Side-chain substitutions in a nanobody designed against ribosomal protein bS6

The target was the small ribosomal subunit protein bS6 from a Latescibacteria bacterium: MQRIYEMVVVLDPQLEDEGREAAIGRIKDLLSARGGEVLSVEHWGVRRLAYEIRKRRQGYYILFFFRADGSTIPEFERNLNMDDAVLRHLIIVSEENPTAQEAA

The starting binder was a nanobody (VHH): QVQLQESGGGLVQAGGSLRLSCAASGSISDILRVGWYRQAPGKQRELVAHSYGSGRTNYADSVKGRFTISRDNAKNTVYLQMNSLKPEDTAVYYCNALGFAGLNPDDAYWGQGTQVTVSS

Co-folded model of the target and the binder:
């Protein structure tokens, strides 16, 4: 039924903190509306892209762990593809327990 | 094409140590995640450890405190230091890399595996 997923989201690097926070909020809302839940969010910051996307050579990388029903993933990905703030995403089934604390 | 090659396996007495290496034929500095998995005969492959580009690491409960994953980006190599080995650690160990050169789900790559045998 529900599984834990890990997702990397690459955001437009020109977004300011408020814009990034809004994009994260939209992701949380999309998942919760379909019975899912974001378990953790880790900001990786600006990193170089392997190739240019929408005239960007860099992106702002965020690692998510979330819980969702696998049947909801295709629509969730469709919504991510339509979000102007999201340059790219990658979702895979997680083999981790995402409750571990990240070192600072 | 990316290729992963494991080495360092072998026969060791319980309580001993081994260090596994995974050499990659590409830059691992652009990888989302590298990891080690293991599979004992007749069992499903299980996660041992992950190392993310951010430096975040994660370990299976059965190996926490005994195993350490690390990376050397200059050598395109991922390591697994295995201490205090137990007979139940006996398995073929595989390295895995996700996101080589890009963020494509089909870019998950697997090595061929290296046998670790821990005798009692």
């Amino acid at each position: 039924m529900q599984r834990i997923y890990e997702m990397v989201v690459v955001l437009d690097p020109q977004l300011e903190d408020e814009g990034r926070e809004a994009a994260i909020g939209r992701i949380k809302d999309l998942l919760s509306a379909r019975g899912g839940e974001v378990l953790s969010v880790e900001h990786w910051g600006v990193r170089r892209l392997a190739y240019e996307i929408r005239k960007r050579r860099q992106g702002y990388y965020i690692l998510f762990f979330f819980r969702a029903d696998g049947s909801t993933i295709p629509e969730f990905e469709r919504n991510l593809n339509m979000d102007d703030a999201v340059l790219r995403h990658l979702i895979i089934v997680s083999e981790e327990n995402p409750t571990a604390q990240e070192a600072a | 094409q990316v290729q992963l090659q494991e080495s360092g396996g072998g026969l060791v007495q319980a309580g001993g140590s081994l260090r596994l290496s995974c050499a990659a034929s590409g830059s691992i500095s652009d990888i989302l995640r590298v990891g080690w998995y293991r599979q004992a005969p007749g069992k499903q492959r299980e996660l041992v450890a992950h190392s993310y580009g951010s430096g975040r690491t994660n370990y299976a409960d059965s190996v926490k405190g005994r195993f350490t994953i690390s990376r050397d980006n200059a050598k395109n190599t991922v390591y697994l230091q295995m201490n205090s080995l137990k007979p139940e650690d006996t398995a073929v160990y595989y390295c895995n890399a996700l996101g080589f050169a890009g963020l494509n789900p089909d870019d998950a790559y697997w090595g061929q595996g290296t046998q670790v045998t821990v005798s009692s």

The site spanned target strands bearing the nonpolar Val8, Trp44, Leu63 and Leu90 and the acidic Glu6 and Glu42, together with loops containing Tyr51, Glu95 and Glu96. The nanobody met it with all three complementarity-determining regions (CDRs) and part of its framework. Residues are numbered sequentially along each chain, not by an antibody scheme. All structures and changes in binding described here were computed, and none was measured. Each variant was compared with its parent, the best design up to that point.

Arg56Lys, in CDR2, was predicted to destabilize the complex. The arginine had lain against target Glu42 and formed a salt bridge with Glu96, whereas the lysine variant could not be placed reliably. Lysine retains the positive charge, so the longer reach and broader hydrogen bonding of arginine may have mattered between these acidic residues.

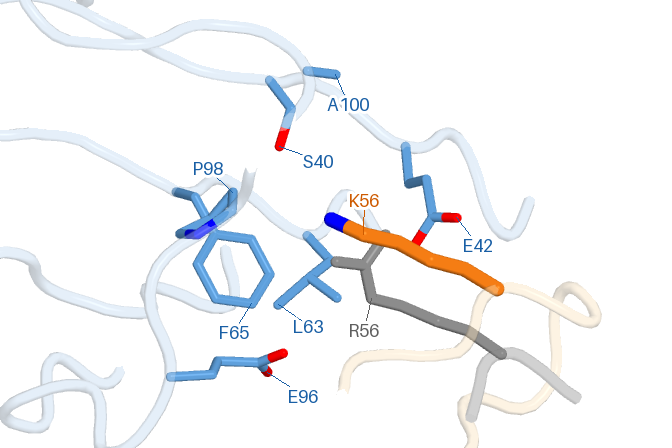
Arg56Lys near target Glu42, Phe65 and Glu96, with the old side chain in gray, the new one in orange and target residues in blue. These views use one predicted model apiece and draw its polar contacts as dashes; only those that persist from model to model count as bonds in the text.

Gly53Leu and Asn58Arg, made together in CDR2, left predicted binding about the same. In the parent, Gly53 had only grazed target Trp44, and Asn58 had rested against Glu96. The variant's position on the target was uncertain, and the separate effects of the substitutions were unknown. Neither was kept.

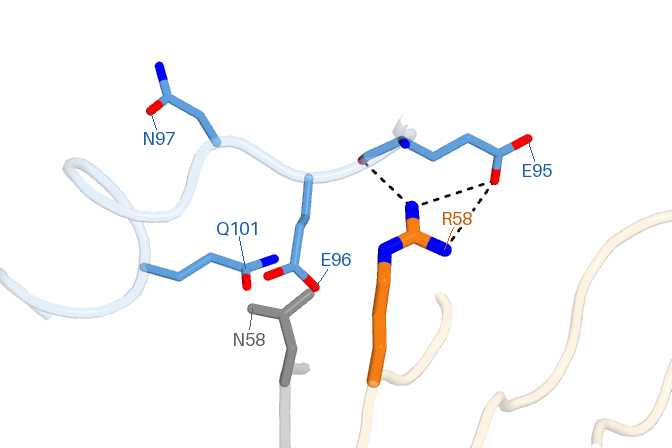
Asn58Arg with target Glu95, Glu96, Asn97 and Gln101.

With Gly99Leu in CDR3, predicted binding was stronger, and this variant became the parent. Neither residue at position 99 made lasting contact with the target. Elsewhere, binder Asp30 gained a hydrogen bond to target Tyr61 and binder Arg56 a salt bridge to Glu42, while binder Pro105 left Leu90. The benefit therefore appeared indirect, perhaps arising because leucine restricted a loop that glycine had left flexible.

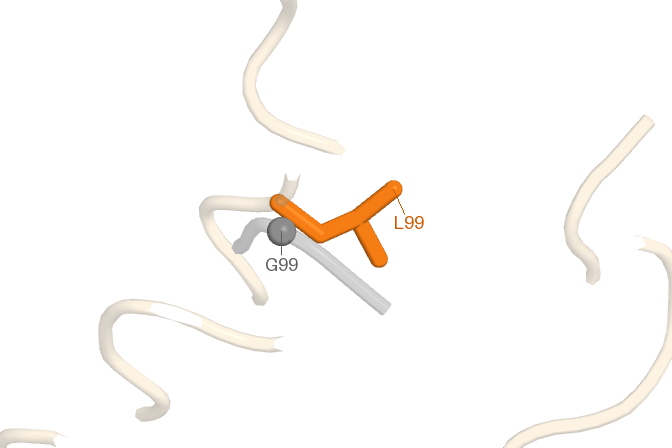
Gly99Leu, with no target residue close enough to be drawn.

The neighboring substitution, Leu98Gln, ranked worse. The leucine had sat against target Leu90 and Ile92, and no dependable arrangement was found with glutamine. A polar amide is costly to bury without hydrogen-bonding partners, which probably made it a poor match for this aliphatic patch.

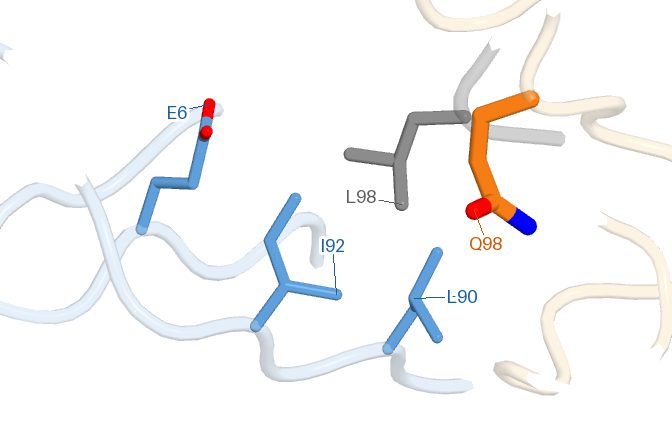
Leu98Gln with target Glu6, Leu90 and Ile92.

Ser29Ala, in CDR1, had no appreciable predicted effect and was not retained. Although the backbone of Ser29 had hydrogen-bonded to target Arg47 in the starting design, in this parent the residue merely brushed target Ala50. Alanine made no persistent contact, suggesting that the hydroxyl had contributed little.

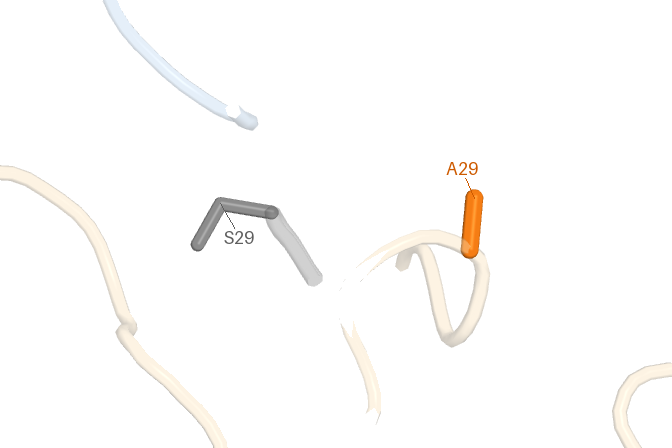
Ser29Ala, with the old binder laid onto the new pose and no target residue within drawing range.

Combining Asn58Gly in CDR2 with Leu103Ala in CDR3 made the nanobody less likely to bind, by the model. Asn58 had contacted target Glu96, and Leu103 had leaned on target Tyr51 while hydrogen-bonding to it through the binder backbone. The variant had no well-defined binding mode. Both substitutions removed side-chain surface, and either could have been responsible.

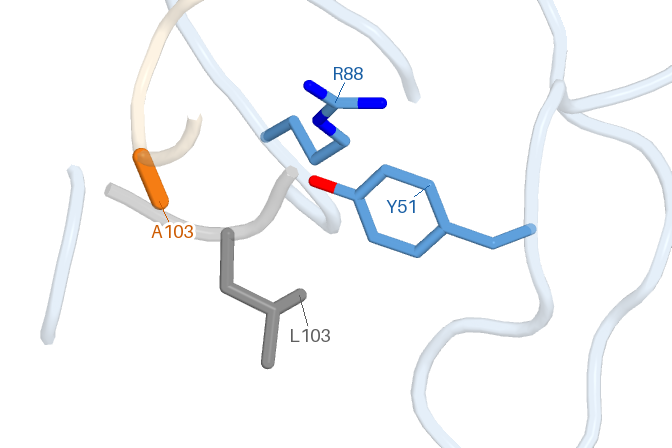
Leu103Ala with target Tyr51 and Arg88.

For Asn58Arg alone, the predicted effect was strongly negative. Asparagine had packed against target Glu96, and the arginine variant could not be positioned with confidence. A nearby acid was evidently not reason enough to add a positive charge. The contacts did not explain why the earlier pairing with Gly53Leu, made on a different parent, had been neutral.

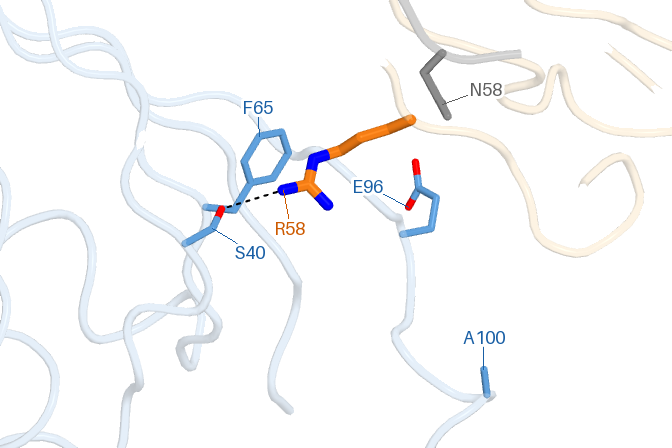
Asn58Arg with target Ser40, Phe65, Glu96 and Ala100.

Predicted binding was much weaker with Arg56Gln. In this parent the arginine formed a salt bridge with target Glu42, which a neutral glutamine could not reproduce, and the modelled complex became uncertain. Taken with the lysine result, this suggested that both the charge and the shape of arginine were useful.

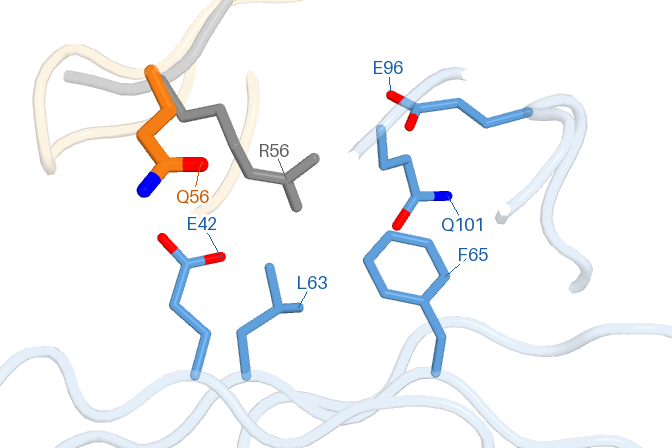
Arg56Gln laid onto the earlier design's pose, with target Glu42, Phe65 and Glu96.

Leu32Val in CDR1, together with Ser54Asp in CDR2, ranked far worse. Leu32 had packed against target Val8 and Tyr61, while Ser54 had hydrogen-bonded to Glu42 and touched Trp44. No reliable structure emerged for the variant complex. Valine may have been too short to reach its partners, and aspartate may have been repelled by Glu42, but the pair did not distinguish these explanations.

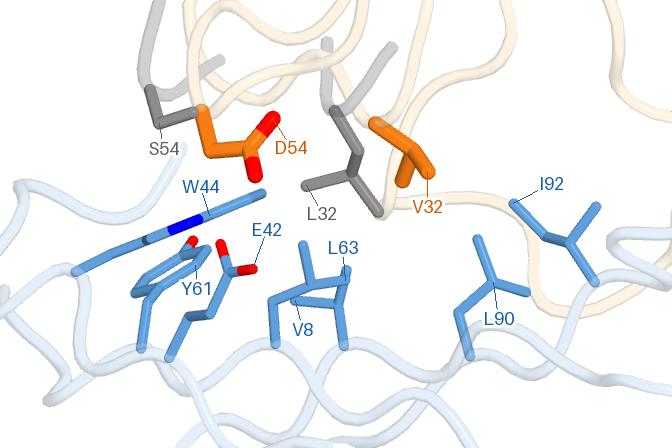
Leu32Val and Ser54Asp with target Val8, Glu42, Trp44 and Tyr61.

Asn58Tyr was predicted to stabilize the complex and was carried forward. Tyrosine preserved the packing against target Glu96, extended it to Asn97 and formed a hydrogen bond with the Asn97 backbone. A rigid, uncharged ring with a polar tip seemed to suit this loop, covering more of it than asparagine without the charge and flexibility of arginine.

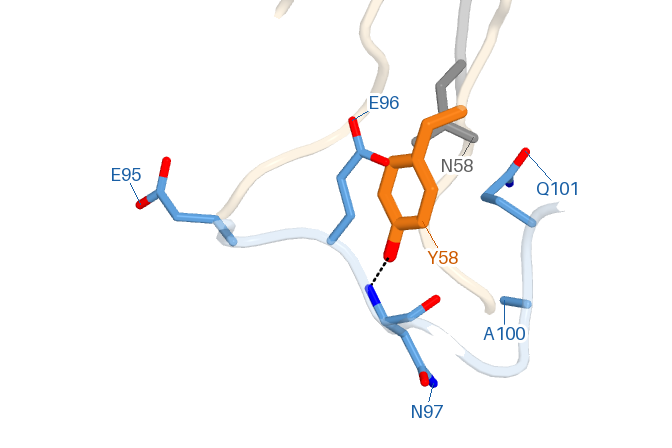
Asn58Tyr with target Glu95, Glu96, Asn97 and Ala100.

The CDR2 pair Gly53Ala and Thr57Ile ranked better and gave the next parent. Alanine packed against target Trp44, which glycine had scarcely reached, and binder Ser54 gained a hydrogen bond to the same tryptophan. Thr57 had been marginally in contact with target Gln101, whereas isoleucine had no regular partner. A methyl group against the indole ring offered a plausible explanation, although neither substitution was tested alone.

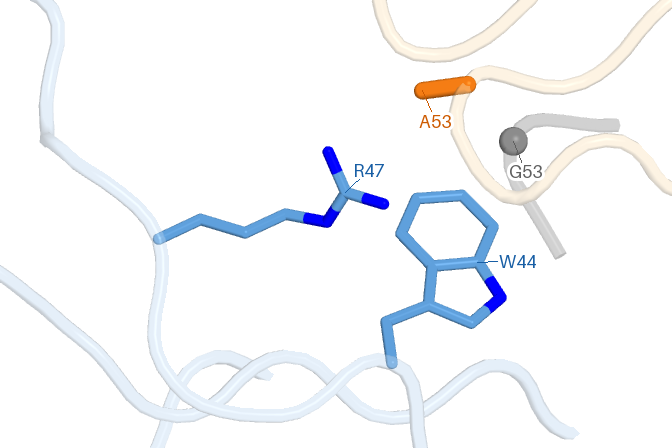
Gly53Ala with target Trp44 and Arg47.

Gly102Asn, in CDR3, was predicted to destabilize the complex severely. The glycine had only skimmed target Arg88, and asparagine formed no stable contact, but the surroundings rearranged. Binder Phe100 picked up target Trp44 and Arg47, binder Asp30 lost target Ala50 and Tyr61, and binder Leu32 also left Tyr61. Glycine may have permitted a CDR3 conformation on which the neighboring CDR1 contacts depended.

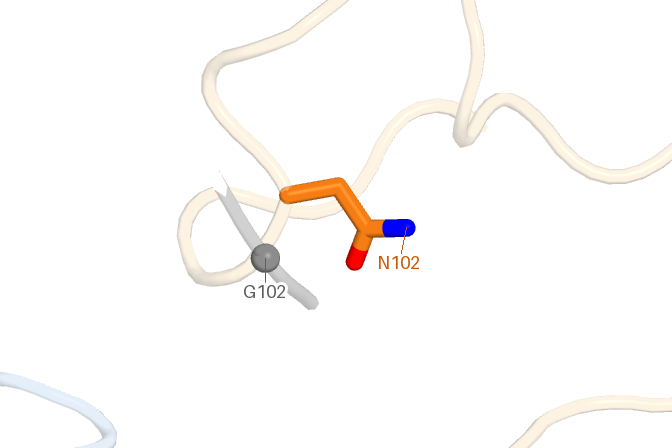
Gly102Asn, with the old binder laid onto the new pose and no target residue near enough to show.

Arg56Leu made the nanobody far less likely to bind, by the model. The arginine now combined its salt bridge to target Glu42 with packing against Phe65, and the leucine variant had no trustworthy placement. Leucine might suit a phenylalanine neighbor but offers nothing to a carboxylate. Of the residues tried here, only arginine appeared able to serve both.

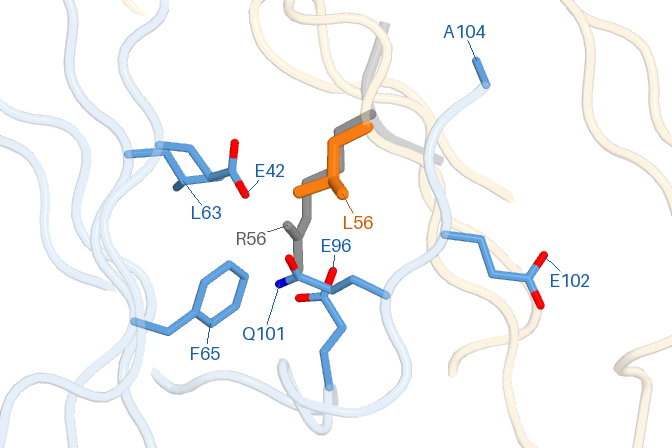
Arg56Leu with target Glu42, Leu63, Phe65 and Glu96.

The predicted effect of Arg33His, in CDR1, was large and negative. Arginine had packed against target Glu6 and formed a salt bridge with it, whereas the shorter, mostly neutral histidine made only a hydrogen bond. Binder Asp30 also lost target Ala50, and framework Tyr37 lost its hydrogen bond and packing with target Glu95. The ion pair may thus have helped to seat the wider interface.

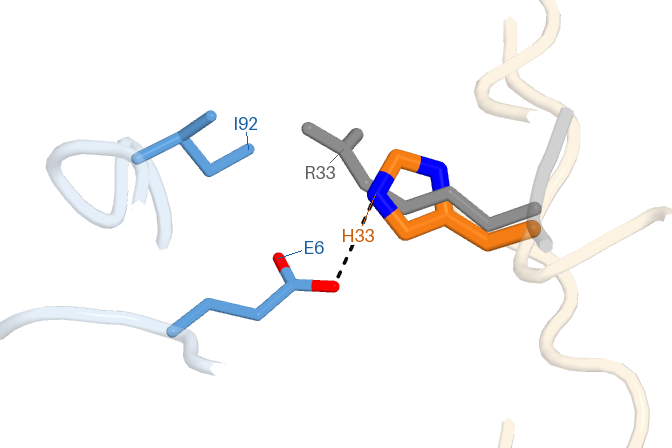
Arg33His with target Glu6 and Ile92.

Pro105Ala, in CDR3, ranked level with the parent, which was retained. Neither side chain engaged the target consistently. Binder Asp30 shifted its packing from target Ala50 to Tyr61, and hydrogen bonds from binder Tyr37 to target Glu95 and from binder Asp61 to target Asn97 disappeared. These changes had no evident net cost, a caution against reading too much into any one lost contact.

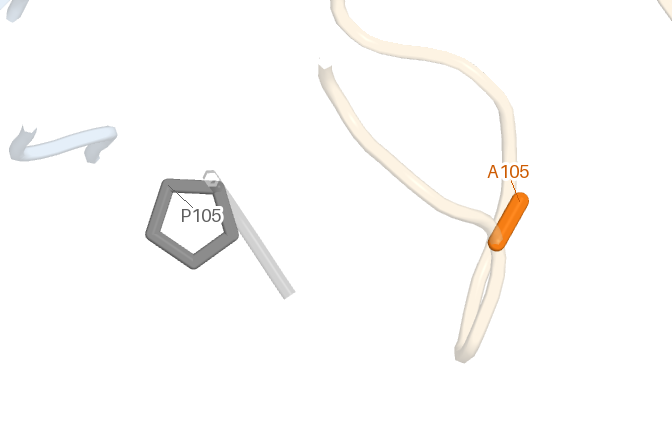
Pro105Ala, with the old binder laid onto the new pose and no target residue close enough to appear.

Phe100Glu, also in CDR3, greatly weakened predicted binding. The phenyl ring had nestled among target Val8, Val10, Tyr61, Arg88, His89 and Leu90. Of these, glutamate kept only Tyr61, hydrogen-bonding to it and to the backbone of target Ala50. Binder Asp30 lost its hold on both of those residues, and binder Leu98 parted from target Ile92. The new polar bonds apparently could not compensate for vacating a largely hydrophobic surface.

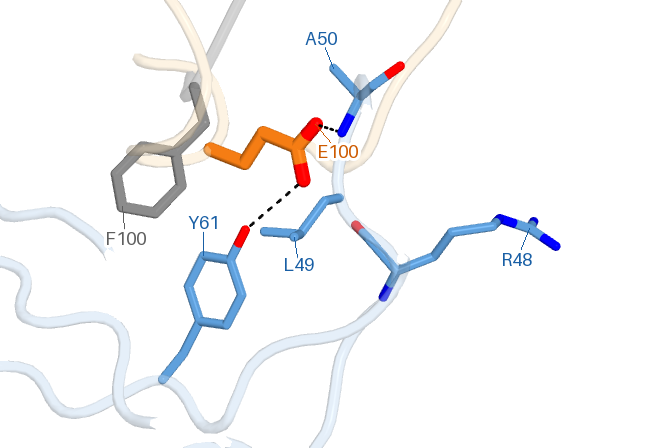
Phe100Glu, with the old binder laid onto the new pose, near target Arg48, Leu49, Ala50 and Tyr61.

Tyr52Leu and Ser54Gly, introduced together in CDR2, ranked far below the parent. Tyr52 had hydrogen-bonded to target Glu6 and Glu96 and packed against Glu6, Trp44 and Leu63, while Ser54 had both touched and hydrogen-bonded to Trp44. The variant's orientation remained unresolved. Each substitution removed a hydroxyl, and the first also removed an aromatic ring, so this variant alone could not apportion the loss.

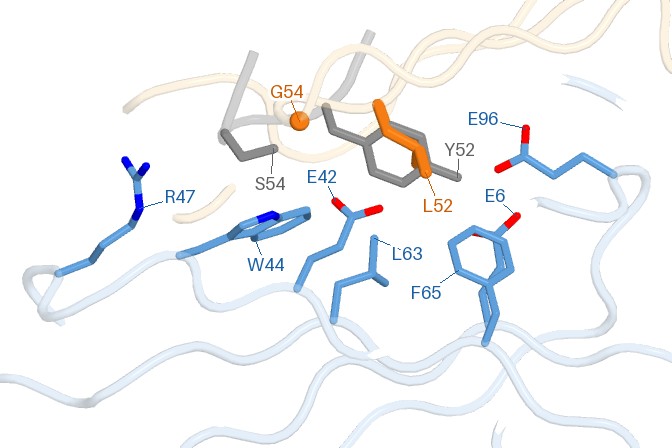
Tyr52Leu and Ser54Gly with target Glu6, Trp44, Leu63 and Glu96.

The reversion Tyr58Asn gave weaker predicted binding. Tyrosine had covered target Glu96, Asn97 and Ala100 and bonded to the Asn97 backbone, whereas asparagine reached only Glu96. Framework Leu47 also lost target Glu96, binder Tyr37 its hydrogen bond to Glu95, and binder Asp30 its packing with target Ala50. The advantage of tyrosine therefore held in a second sequence background.

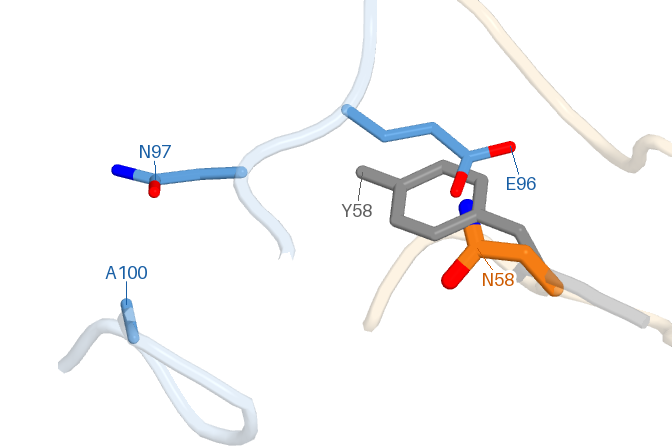
Tyr58Asn with target Glu96, Asn97 and Ala100.

Ser54Gly alone had a positive predicted effect and was kept. Serine's hydrogen bond and packing with target Trp44 gave way to a glancing contact, so the contacts did not account for the gain. Glycine may have eased the turn of CDR2. Because the parent was the same, this result pointed to Tyr52Leu as the damaging member of the earlier pair.

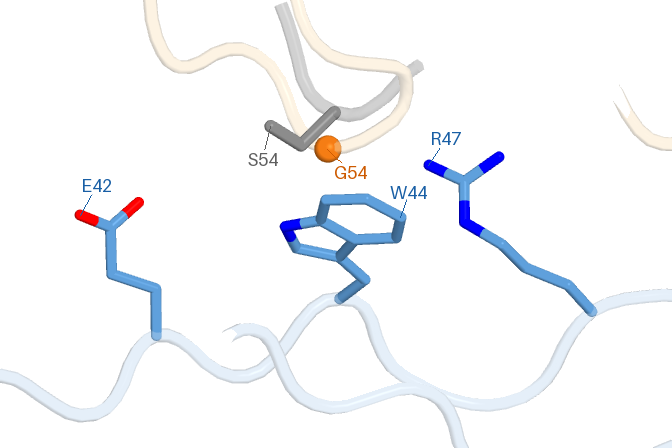
Ser54Gly with target Glu42, Trp44 and Arg47.

This variant was the best overall, carrying Gly53Ala, Ser54Gly, Thr57Ile, Asn58Tyr and Gly99Leu. It ranked far better than the starting design, and its interface was modelled with confidence.

Its sequence was: QVQLQESGGGLVQAGGSLRLSCAASGSISDILRVGWYRQAPGKQRELVAHSYAGGRIYYADSVKGRFTISRDNAKNTVYLQMNSLKPEDTAVYYCNALLFAGLNPDDAYWGQGTQVTVSS

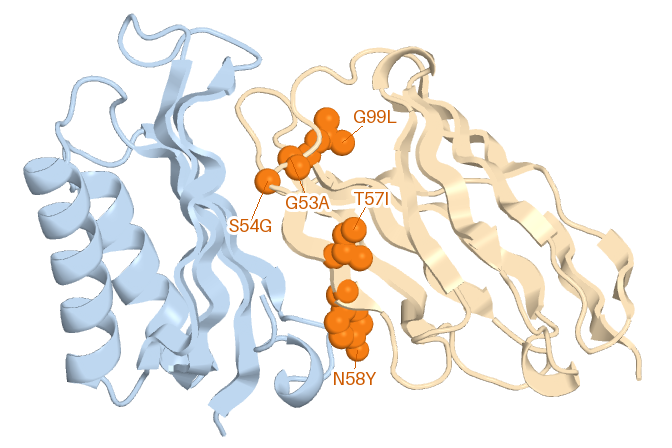
The final complex, with the target in pale blue, the binder in pale orange and side chains that differ from the start as orange spheres.

Overall, the predictions favored a binder that covered the target's nonpolar strand surface and paired with the acids around it. The nonpolar surface called for an aromatic ring at binder position 100, against target Val8, Val10, Tyr61 and Leu90, and an aliphatic side chain at 98, against Leu90 and Ile92. The acids were best met by arginine at binder position 33 for Glu6 and at 56 for Glu42 and Glu96. Tyrosine was favored at 52, linking target Glu6 and Glu96 beside Trp44, and at 58, along target Glu96 and Asn97. Binder Leu32, Ala53 and Leu103 added packing, although their individual contributions were not isolated.

The predictions also favored glycine at binder positions 54 and 102 and leucine at 99, probably for loop shape, while 29 and 105 tolerated alanine. They argued against polar or charged replacements at 98 and 100, shorter substitutes for either interface arginine, leucine at 52, asparagine at 102, and adding arginine alone at 58 merely because the neighboring target surface was acidic.